Q: The target is CTP synthase from Bifidobacterium: MSENGGESLARAVMIEAGFEVPQLQRVFVDPRNPREWYRVDFVWAFPGGYTVVAEYDGMAKYVNPTMTGRRTIQAVVNQQSERERKLYAWGVSKIVRIGYDDVVRRQPLIDKLDDAGIPRGV

The starting nanobody, numbered sequentially like the target: QVQLVESGGGLVQAGGSLRLSCAASGFTSDNLIEYWYRQAPGKEREWVAAIQDPVLFIRYADSVKGRFTISRDNAKNTVYLQMNSLKPEDTAVYYCNVVDYTEDDEMDEYWGQGTQVTVSA

Backbone model:
Amino acid sequence: MSENGGESLARAVMIEAGFEVPQLQRVFVDPRNPREWYRVDFVWAFPGGYTVVAEYDGMAKYVNPTMTGRRTIQAVVNQQSERERKLYAWGVSKIVRIGYDDVVRRQPLIDKLDDAGIPRGV
Amino acid sequence: QVQLVESGGGLVQAGGSLRLSCAASGFTSDNLIEYWYRQAPGKEREWVAAIQDPVLFIRYADSVKGRFTISRDNAKNTVYLQMNSLKPEDTAVYYCNVVDYTEDDEMDEYWGQGTQVTVSA
């Protein structure tokens, strides 16, 4: 069960739009260091090794400019960049970032998944 | 009760082939990563290959890429390492390792006893 309301809403949009059902909460690891790993929200693995990860991240909407210094904002950006670099190195082909507005407006999420090549039924 | 049983090691001439097996039982998670490691006499243990089932990725150490193939037989809960074009420097004890990434974000690690591979010149 998802503990994140945004994840649950994103999954609902995917289902309603007819996207192929993703695997949930899968782990990607450094093959040389099993102690370095990330759990991701959604995964589609296709024949030929094309693998798409999608993650719901509402944190950008909650960054308060008055509470953040340049270093705090840069630290958040650096952490996400490092996570994505590792996921690509570990076999991910494409990473889709799902924000709050994507889920609430629905069509932006649909467009992102279409652009990533996730199949839909008619 | 988790158990790992390795087999398939032996003596082979350079250029030859062997297939190692690791039969695994007692795991309950959907997030298992299965590894092969090896350790030559007087050297540190080194990673050889990794596979995640259902297959999300397969990865190899540069030293074995193109010669070794990792695969899994889900019906038998067995991981294989097919080793082709063997070289004397592949001589080592080969270990099966399974890491279980649990739903509560812990990792449990299991090792087999090792199987000897000896490649003669």
């Amino acid at each position: 069960m998802s503990e994140n309301g945004g994840e649950s809403l994103a999954r609902a949009v995917m289902i309603e739009a007819g996207f192929e059902v993703p695997q949930l909460q899968r782990v990607f690891v450094d093959p040389r260091n099993p102690r370095e790993w990330y759990r991701v929200d959604f995964v589609w693995a296709f024949p030929g090794g094309y693998t798409v990860v999608a993650e719901y991240d509402g944190m950008a909407k909650y960054v308060n400019p008055t509470m953040t210094g340049r270093r705090t904002i840069q630290a958040v950006v650096n952490q996400q960049s490092e996570r994505e670099r590792k996921l690509y190195a570990w076999g991910v082909s494409k990473i889709v970032r799902i924000g709050y507005d994507d889920v609430v407006r629905r069509q932006p999420l649909i467009d992102k998944l279409d652009d990533a090549g996730i199949p839909r039924g008619v | 009760q988790v158990q790992l049983v390795e087999s398939g090691g032996g003596l082979v001439q350079a250029g030859g082939s062997l297939r190692l097996s690791c039969a695994a039982s007692g795991f309950t998670s959907d997030n298992l990563i299965e590894y092969w490691y090896r350790q030559a006499p007087g050297k540190e243990r080194e990673w050889v290959a990794a596979i995640q089932d259902p297959v999300l990725f397969i990865r190899y150490a540069d030293s074995v890429k193109g010669r070794f193939t990792i695969s899994r037989d889900n019906a038998k809960n067995t991981v294989y390492l097919q080793m082709n074009s063997l070289k004397p420097e592949d001589t080592a004890v080969y270990y099966c390792n399974v890491v279980d990434y649990t739903e509560d974000d812990e990792m449990d690690e299991y090792w087999g006893q090792g199987t000897q591979v000896t490649v003669s010149a």

A: All structures and outcomes here are computed predictions, with no experimental confirmation.

Q: What do the binder substitutions Thr102→Phe and Asp105→Glu do in CDR3?

A: Thr102's backbone hydrogen-bonds to target Arg39, while Asp105 salt-bridges that arginine and packs on target Trp37. The modelled interaction gets weaker, so the starting design remains the incumbent. Phe102 keeps the backbone bond, but Glu105 loses the salt bridge and only grazes Trp37. The longer side chain may misplace the charge.

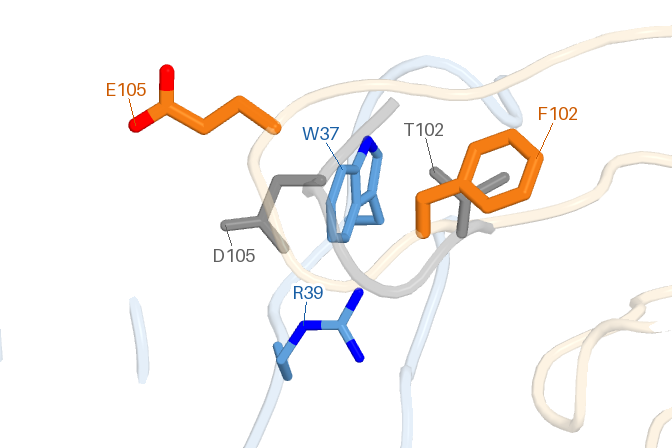
Asp105→Glu and Thr102→Phe near target Trp37 and Arg39, with old side chains gray, new ones orange and target residues blue. Throughout, dashed lines are the polar contacts of just the one model drawn; some don't hold up in repeat predictions, and the text doesn't count them.

Q: How about Asn31→Asp with Ile33→Val in CDR1?

A: Asn31 hydrogen-bonds to target Arg26 and the backbone of target Gln25 and Val27; Ile33 packs on target Val29. The modelled interaction holds about level, and the incumbent stays. Asp31 trades those hydrogen bonds for salt bridges to target Arg26 and Arg39, perhaps an even exchange. Val33 still reaches Val29.

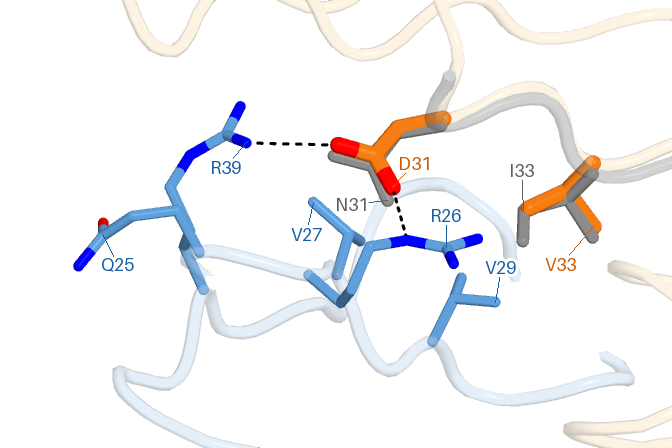
Asn31→Asp and Ile33→Val with target Gln25, Arg26, Val27, Val29 and Arg39.

Q: And Leu56→Ser in CDR2 with Val99→Ile in CDR3?

A: Leu56 rests against target Phe28, and Val99 against target Pro34. This step weakens the modelled interaction and is dropped. Ile99 keeps its contact, but Ser56 finds no steady partner, suggesting that a small polar residue gives up useful hydrophobic packing.

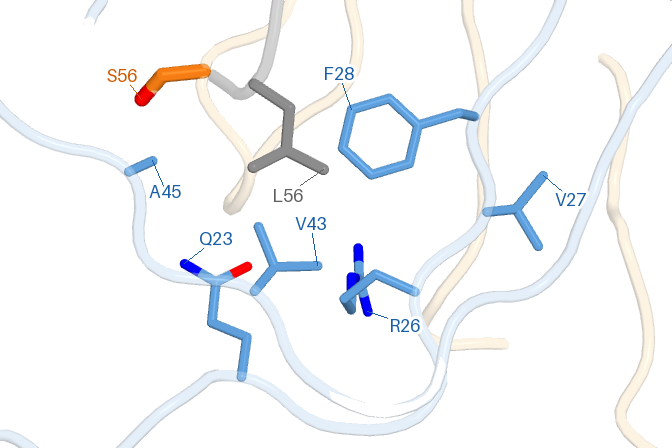
Leu56→Ser near target Arg26, Val27, Phe28, Val43 and Ala45.

Q: What follows from Gln52→Met in CDR2 and Tyr101→Leu in CDR3?

A: Gln52 hydrogen-bonds to target Val27's backbone. Tyr101 packs on target Val27, Val29 and Trp37 and hydrogen-bonds to target Pro34's backbone. The modelled interaction becomes far weaker, leaving the incumbent in place. No reliable pose emerges. Neither new side chain can reproduce the old hydrogen bond, so either could be responsible.

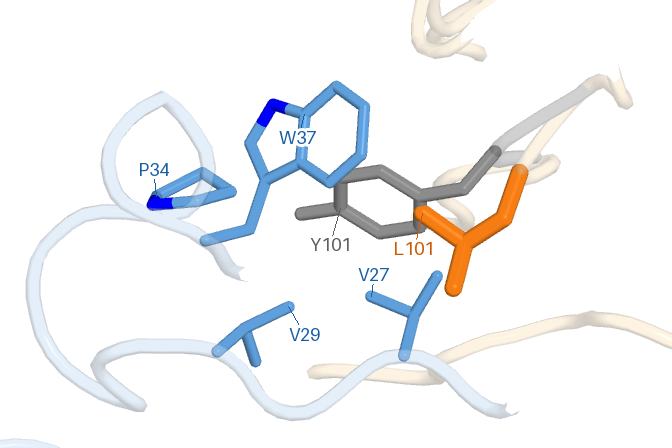
Tyr101→Leu, overlaid on the earlier pose, with target Val27, Val29, Pro34 and Trp37.

Q: What about Ala50→Asp in CDR2 with Glu109→Met in CDR3?

A: Ala50 lightly brushes target Pro31, and Glu109 forms a salt bridge with target Arg35. Much weaker modelled interaction results, and the pair is discarded. The binder's placement becomes uncertain. Methionine cannot pair with arginine's charge, and aspartate may be unwelcome beside a nonpolar proline.

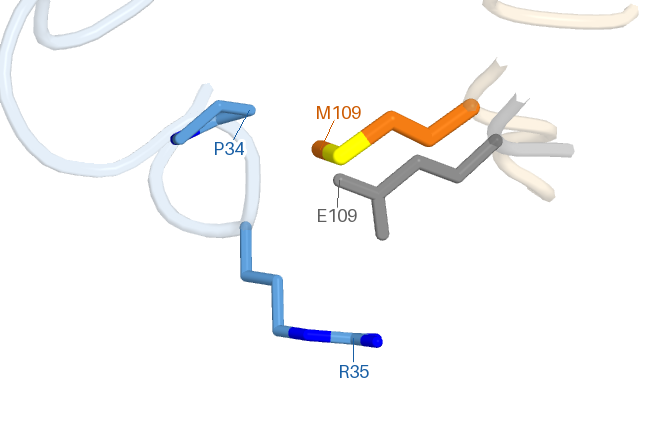
Glu109→Met near target Pro34 and Arg35.

Q: Suppose CDR3 takes Tyr101→Arg and Glu103→Thr?

A: Tyr101 lies against the target's Val27, Val29 and Trp37, while Glu103 hardly reaches target Arg39. The modelled interaction weakens sharply, so the incumbent stands. There is no trustworthy pose to inspect, but a positive charge plausibly suits this hydrophobic patch poorly, especially with target arginines nearby.

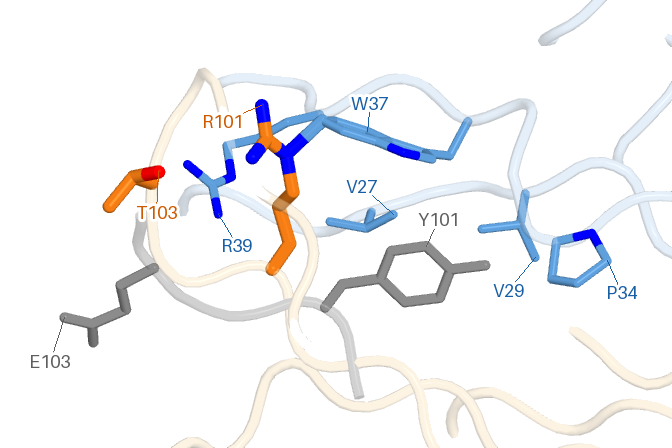
Tyr101→Arg and Glu103→Thr with target Val27, Val29, Pro34, Trp37 and Arg39.

Q: How do Val99→Phe and Glu103→Asp fare in that loop?

A: Val99 packs on target Pro34, and Glu103 only skims target Arg39. The modelled interaction gets stronger, making this the incumbent. Phe99 and Asp103 keep the same partners, while binder Trp47 and Leu56 lose some packing. An aromatic ring may cover proline better than valine does, but the contacts don't explain the gain.

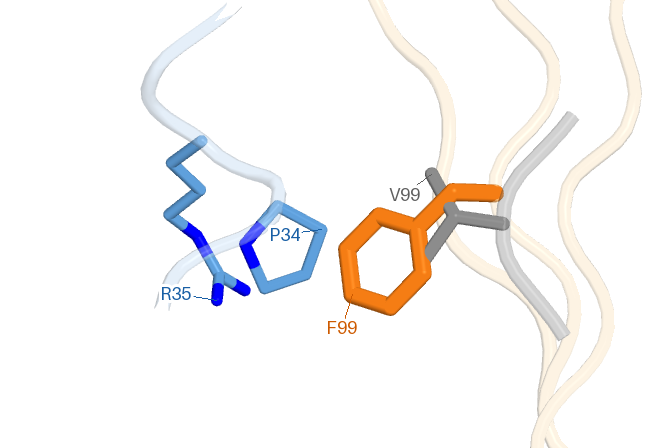
Val99→Phe beside target Pro34 and Arg35.

Q: What happens with Pro54→Lys in CDR2 and Asp108→Tyr in CDR3?

A: Neither old residue has a steady target contact in the incumbent. Together the substitutions strengthen the modelled interaction, and both carry forward. Lys54 packs on target Arg26 and hydrogen-bonds through its backbone to target Gln23; binder Asp30 also gains a salt bridge to Arg26. Replacing proline frees a backbone NH and may let the loop settle. Tyr108 makes no steady contact, though an indirect contribution remains possible.

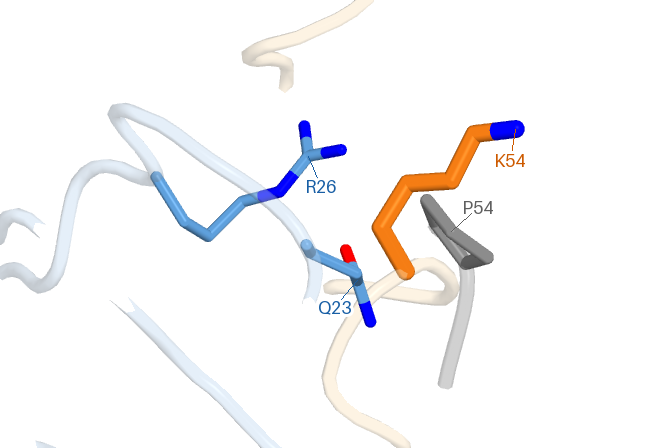
Pro54→Lys with target Gln23 and Arg26.

Q: And Tyr101→Met with Glu109→Gln?

A: Tyr101 covers the target's Val27, Val29 and Trp37 and bonds to its Pro34 backbone; Glu109 pairs with target Arg35. The modelled interaction is far weaker, and neither substitution is kept. No dependable pose is found. Methionine lacks the ring and hydroxyl, and glutamine lacks the charge, so both losses may matter.

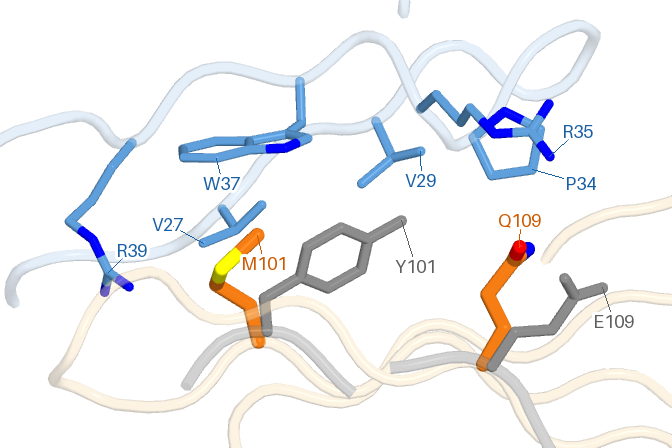
Tyr101→Met and Glu109→Gln with target Val27, Val29, Pro34, Arg35, Trp37 and Arg39.

Q: What comes of Gln52→Tyr with Asp105→Phe?

A: Gln52 bonds to target Val27's backbone, while Asp105 contacts target Trp37 and salt-bridges target Arg39. A large weakening of the modelled interaction leaves the incumbent unchanged. The prediction settles on no convincing pose. Tyrosine may fail to match glutamine's bonding geometry, and phenylalanine cannot form the salt bridge.

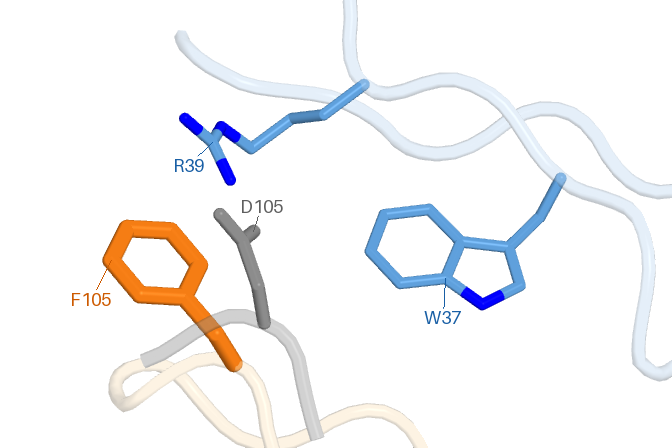
Asp105→Phe near target Trp37 and Arg39.

Q: What if CDR1 takes Asn31→Tyr and Ile33→Tyr?

A: Asn31 hydrogen-bonds along target Gln25 to Val27, and Ile33 touches target Val29. The modelled interaction gets much weaker, so both are set aside. Tyr33 packs on target Val27 and Val29 and bonds to Val27's backbone, but Tyr31 has no steady contact, and binder Asp30 loses target Arg26. The rings probably disrupt the loop's polar fit.

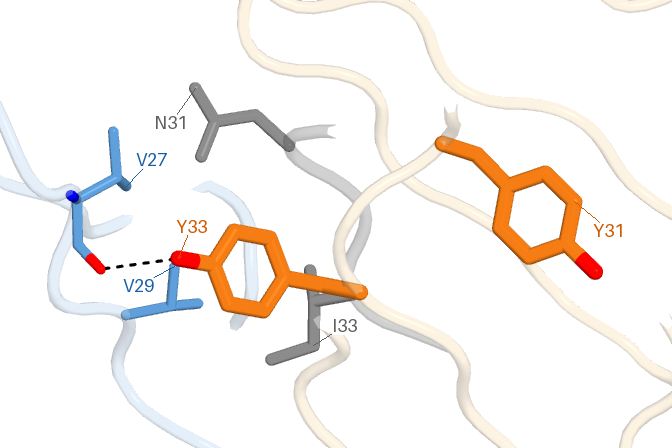
Asn31→Tyr and Ile33→Tyr with target Val27 and Val29, the old binder overlaid on the new pose.

Q: How about Arg59→Tyr in CDR2 with Thr102→Ala?

A: Arg59 now only grazes target Trp90 and Gly91, and Thr102's backbone bonds to target Arg39. Little changes in the modelled interaction, and the incumbent is retained. Tyr59 packs on target Pro31 and bonds to Trp90's backbone, while binder Asp105 loses its packing on target Trp37. Ala102 keeps the backbone bond, as Phe102 does, so that bond seems indifferent to the side chain.

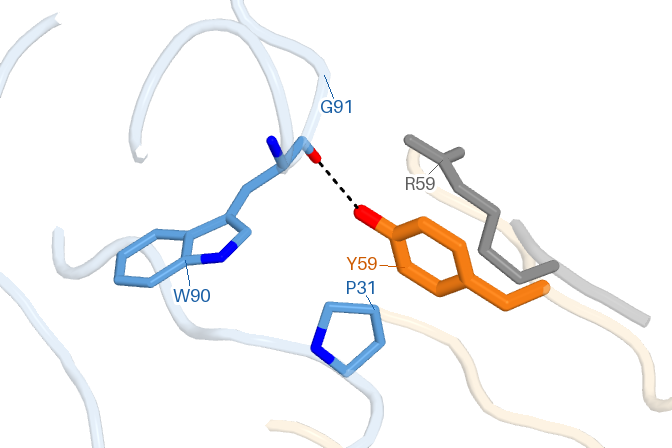
Arg59→Tyr with target Pro31, Trp90 and Gly91.

Q: And Asn31→Phe with Phe57→Met in CDR2?

A: Asn31 bonds along target Gln25 to Val27, while Phe57 leans on target Trp90. Here the modelled interaction turns far weaker, and the pair is rejected. Neither new residue holds a steady contact, and binder Asp30 again loses target Arg26. Phenylalanine cannot supply asparagine's hydrogen bonds, a likely cost, although losing the ring at 57 may add to it.

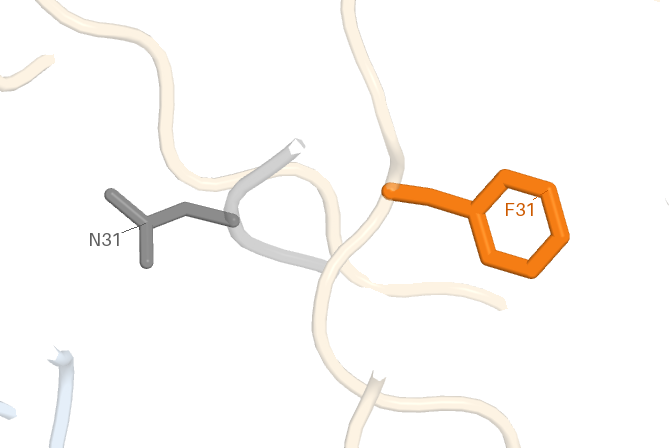
Asn31→Phe, with the old binder overlaid on the new pose.

Q: What do Ile33→Val and Leu56→Tyr do together?

A: Ile33 packs on target Val29, and Leu56 now lies against target Ala45, Phe46 and Pro47. The modelled interaction grows stronger, and this becomes the incumbent. Both new residues keep those partners, and binder Val55 gains packing on Ala45, although binder Lys54 sits close to the like-charged target Arg26. Tyrosine's broad ring may cover its patch better. Val33 also appears in an earlier neutral step, which hints at Tyr56 without isolating it.

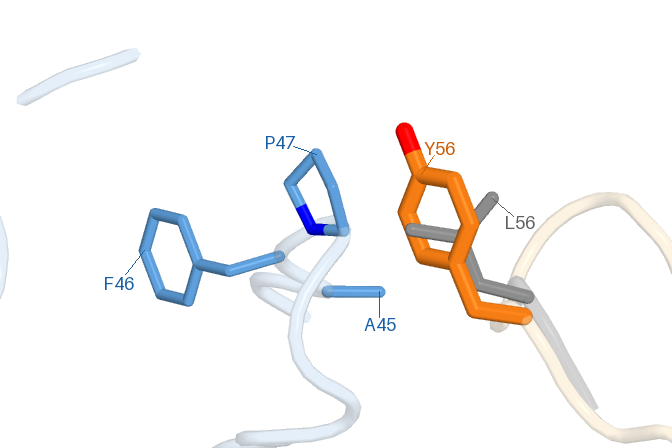
Leu56→Tyr against target Ala45, Phe46 and Pro47.

Q: What about Asp30→Asn with Asn31→Tyr in CDR1?

A: Asp30 holds target Arg26 by a salt bridge and a backbone hydrogen bond; Asn31 bonds along target Gln25 to Val27. The modelled interaction weakens greatly, and the incumbent stays. Asn30 has no steady contact. Tyr31 packs along that strand and bonds to target Leu24's backbone, but this apparently cannot replace the original polar network. Binder Lys54 and Tyr56 also lose some packing.

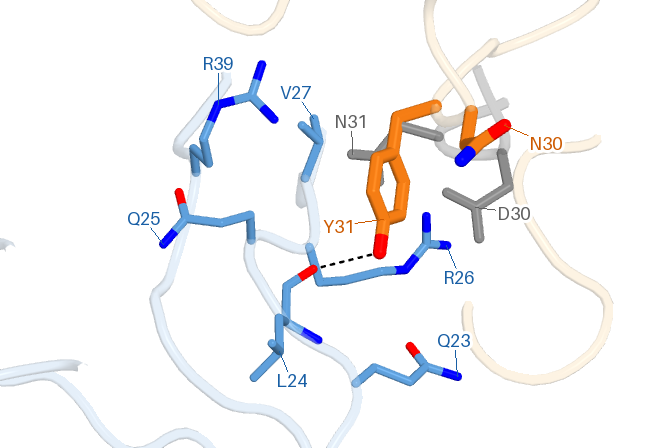
Asn31→Tyr and Asp30→Asn with target Gln23 through Val27 and Arg39.

Q: Which design is best overall?

A: The one carrying Ile33→Val, Pro54→Lys, Leu56→Tyr, Val99→Phe, Glu103→Asp and Asp108→Tyr. Its predicted interface is confident, and its modelled interaction is far stronger than at the start.

Its sequence is: QVQLVESGGGLVQAGGSLRLSCAASGFTSDNLVEYWYRQAPGKEREWVAAIQDKVYFIRYADSVKGRFTISRDNAKNTVYLQMNSLKPEDTAVYYCNVFDYTDDDEMYEYWGQGTQVTVSA

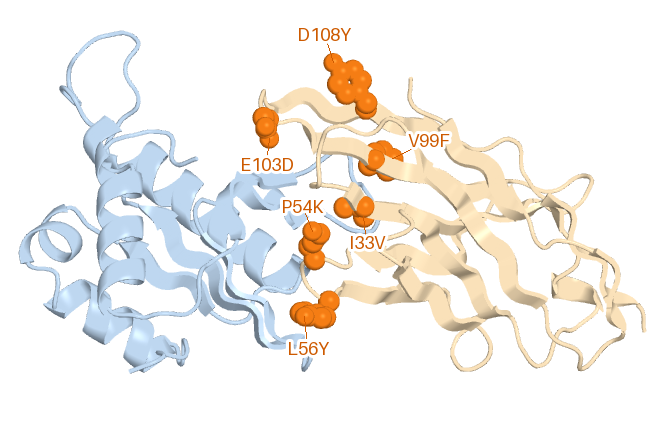
The final complex, with the target pale blue, the binder pale orange and side chains that differ from the start as orange spheres.

Q: What does this target want from a binder?

A: The predictions favor compact polar residues along the target's Gln25 to Val27 strand, supplied by binder Asn31 and Gln52. They also favor acids facing the target's arginines: binder Asp30 at Arg26, Asp105 at Arg39 and Glu109 at Arg35.

On the nonpolar surfaces they favor aromatic rings: binder Tyr101 over target Val27, Val29 and Trp37, with its hydrogen bond to Pro34; Phe99 on target Pro34; and Tyr56 on target Ala45 to Pro47. Binder position 33 accepts valine or isoleucine against target Val29, while 54 and 102 make their hydrogen bonds through the backbone.

Because substitutions come in pairs, individual contributions remain inferences. With that caution, the predictions argue against rings at binder position 31, serine at 56, replacing Gln52 or Tyr101, and neutralizing or lengthening the salt-bridging acids.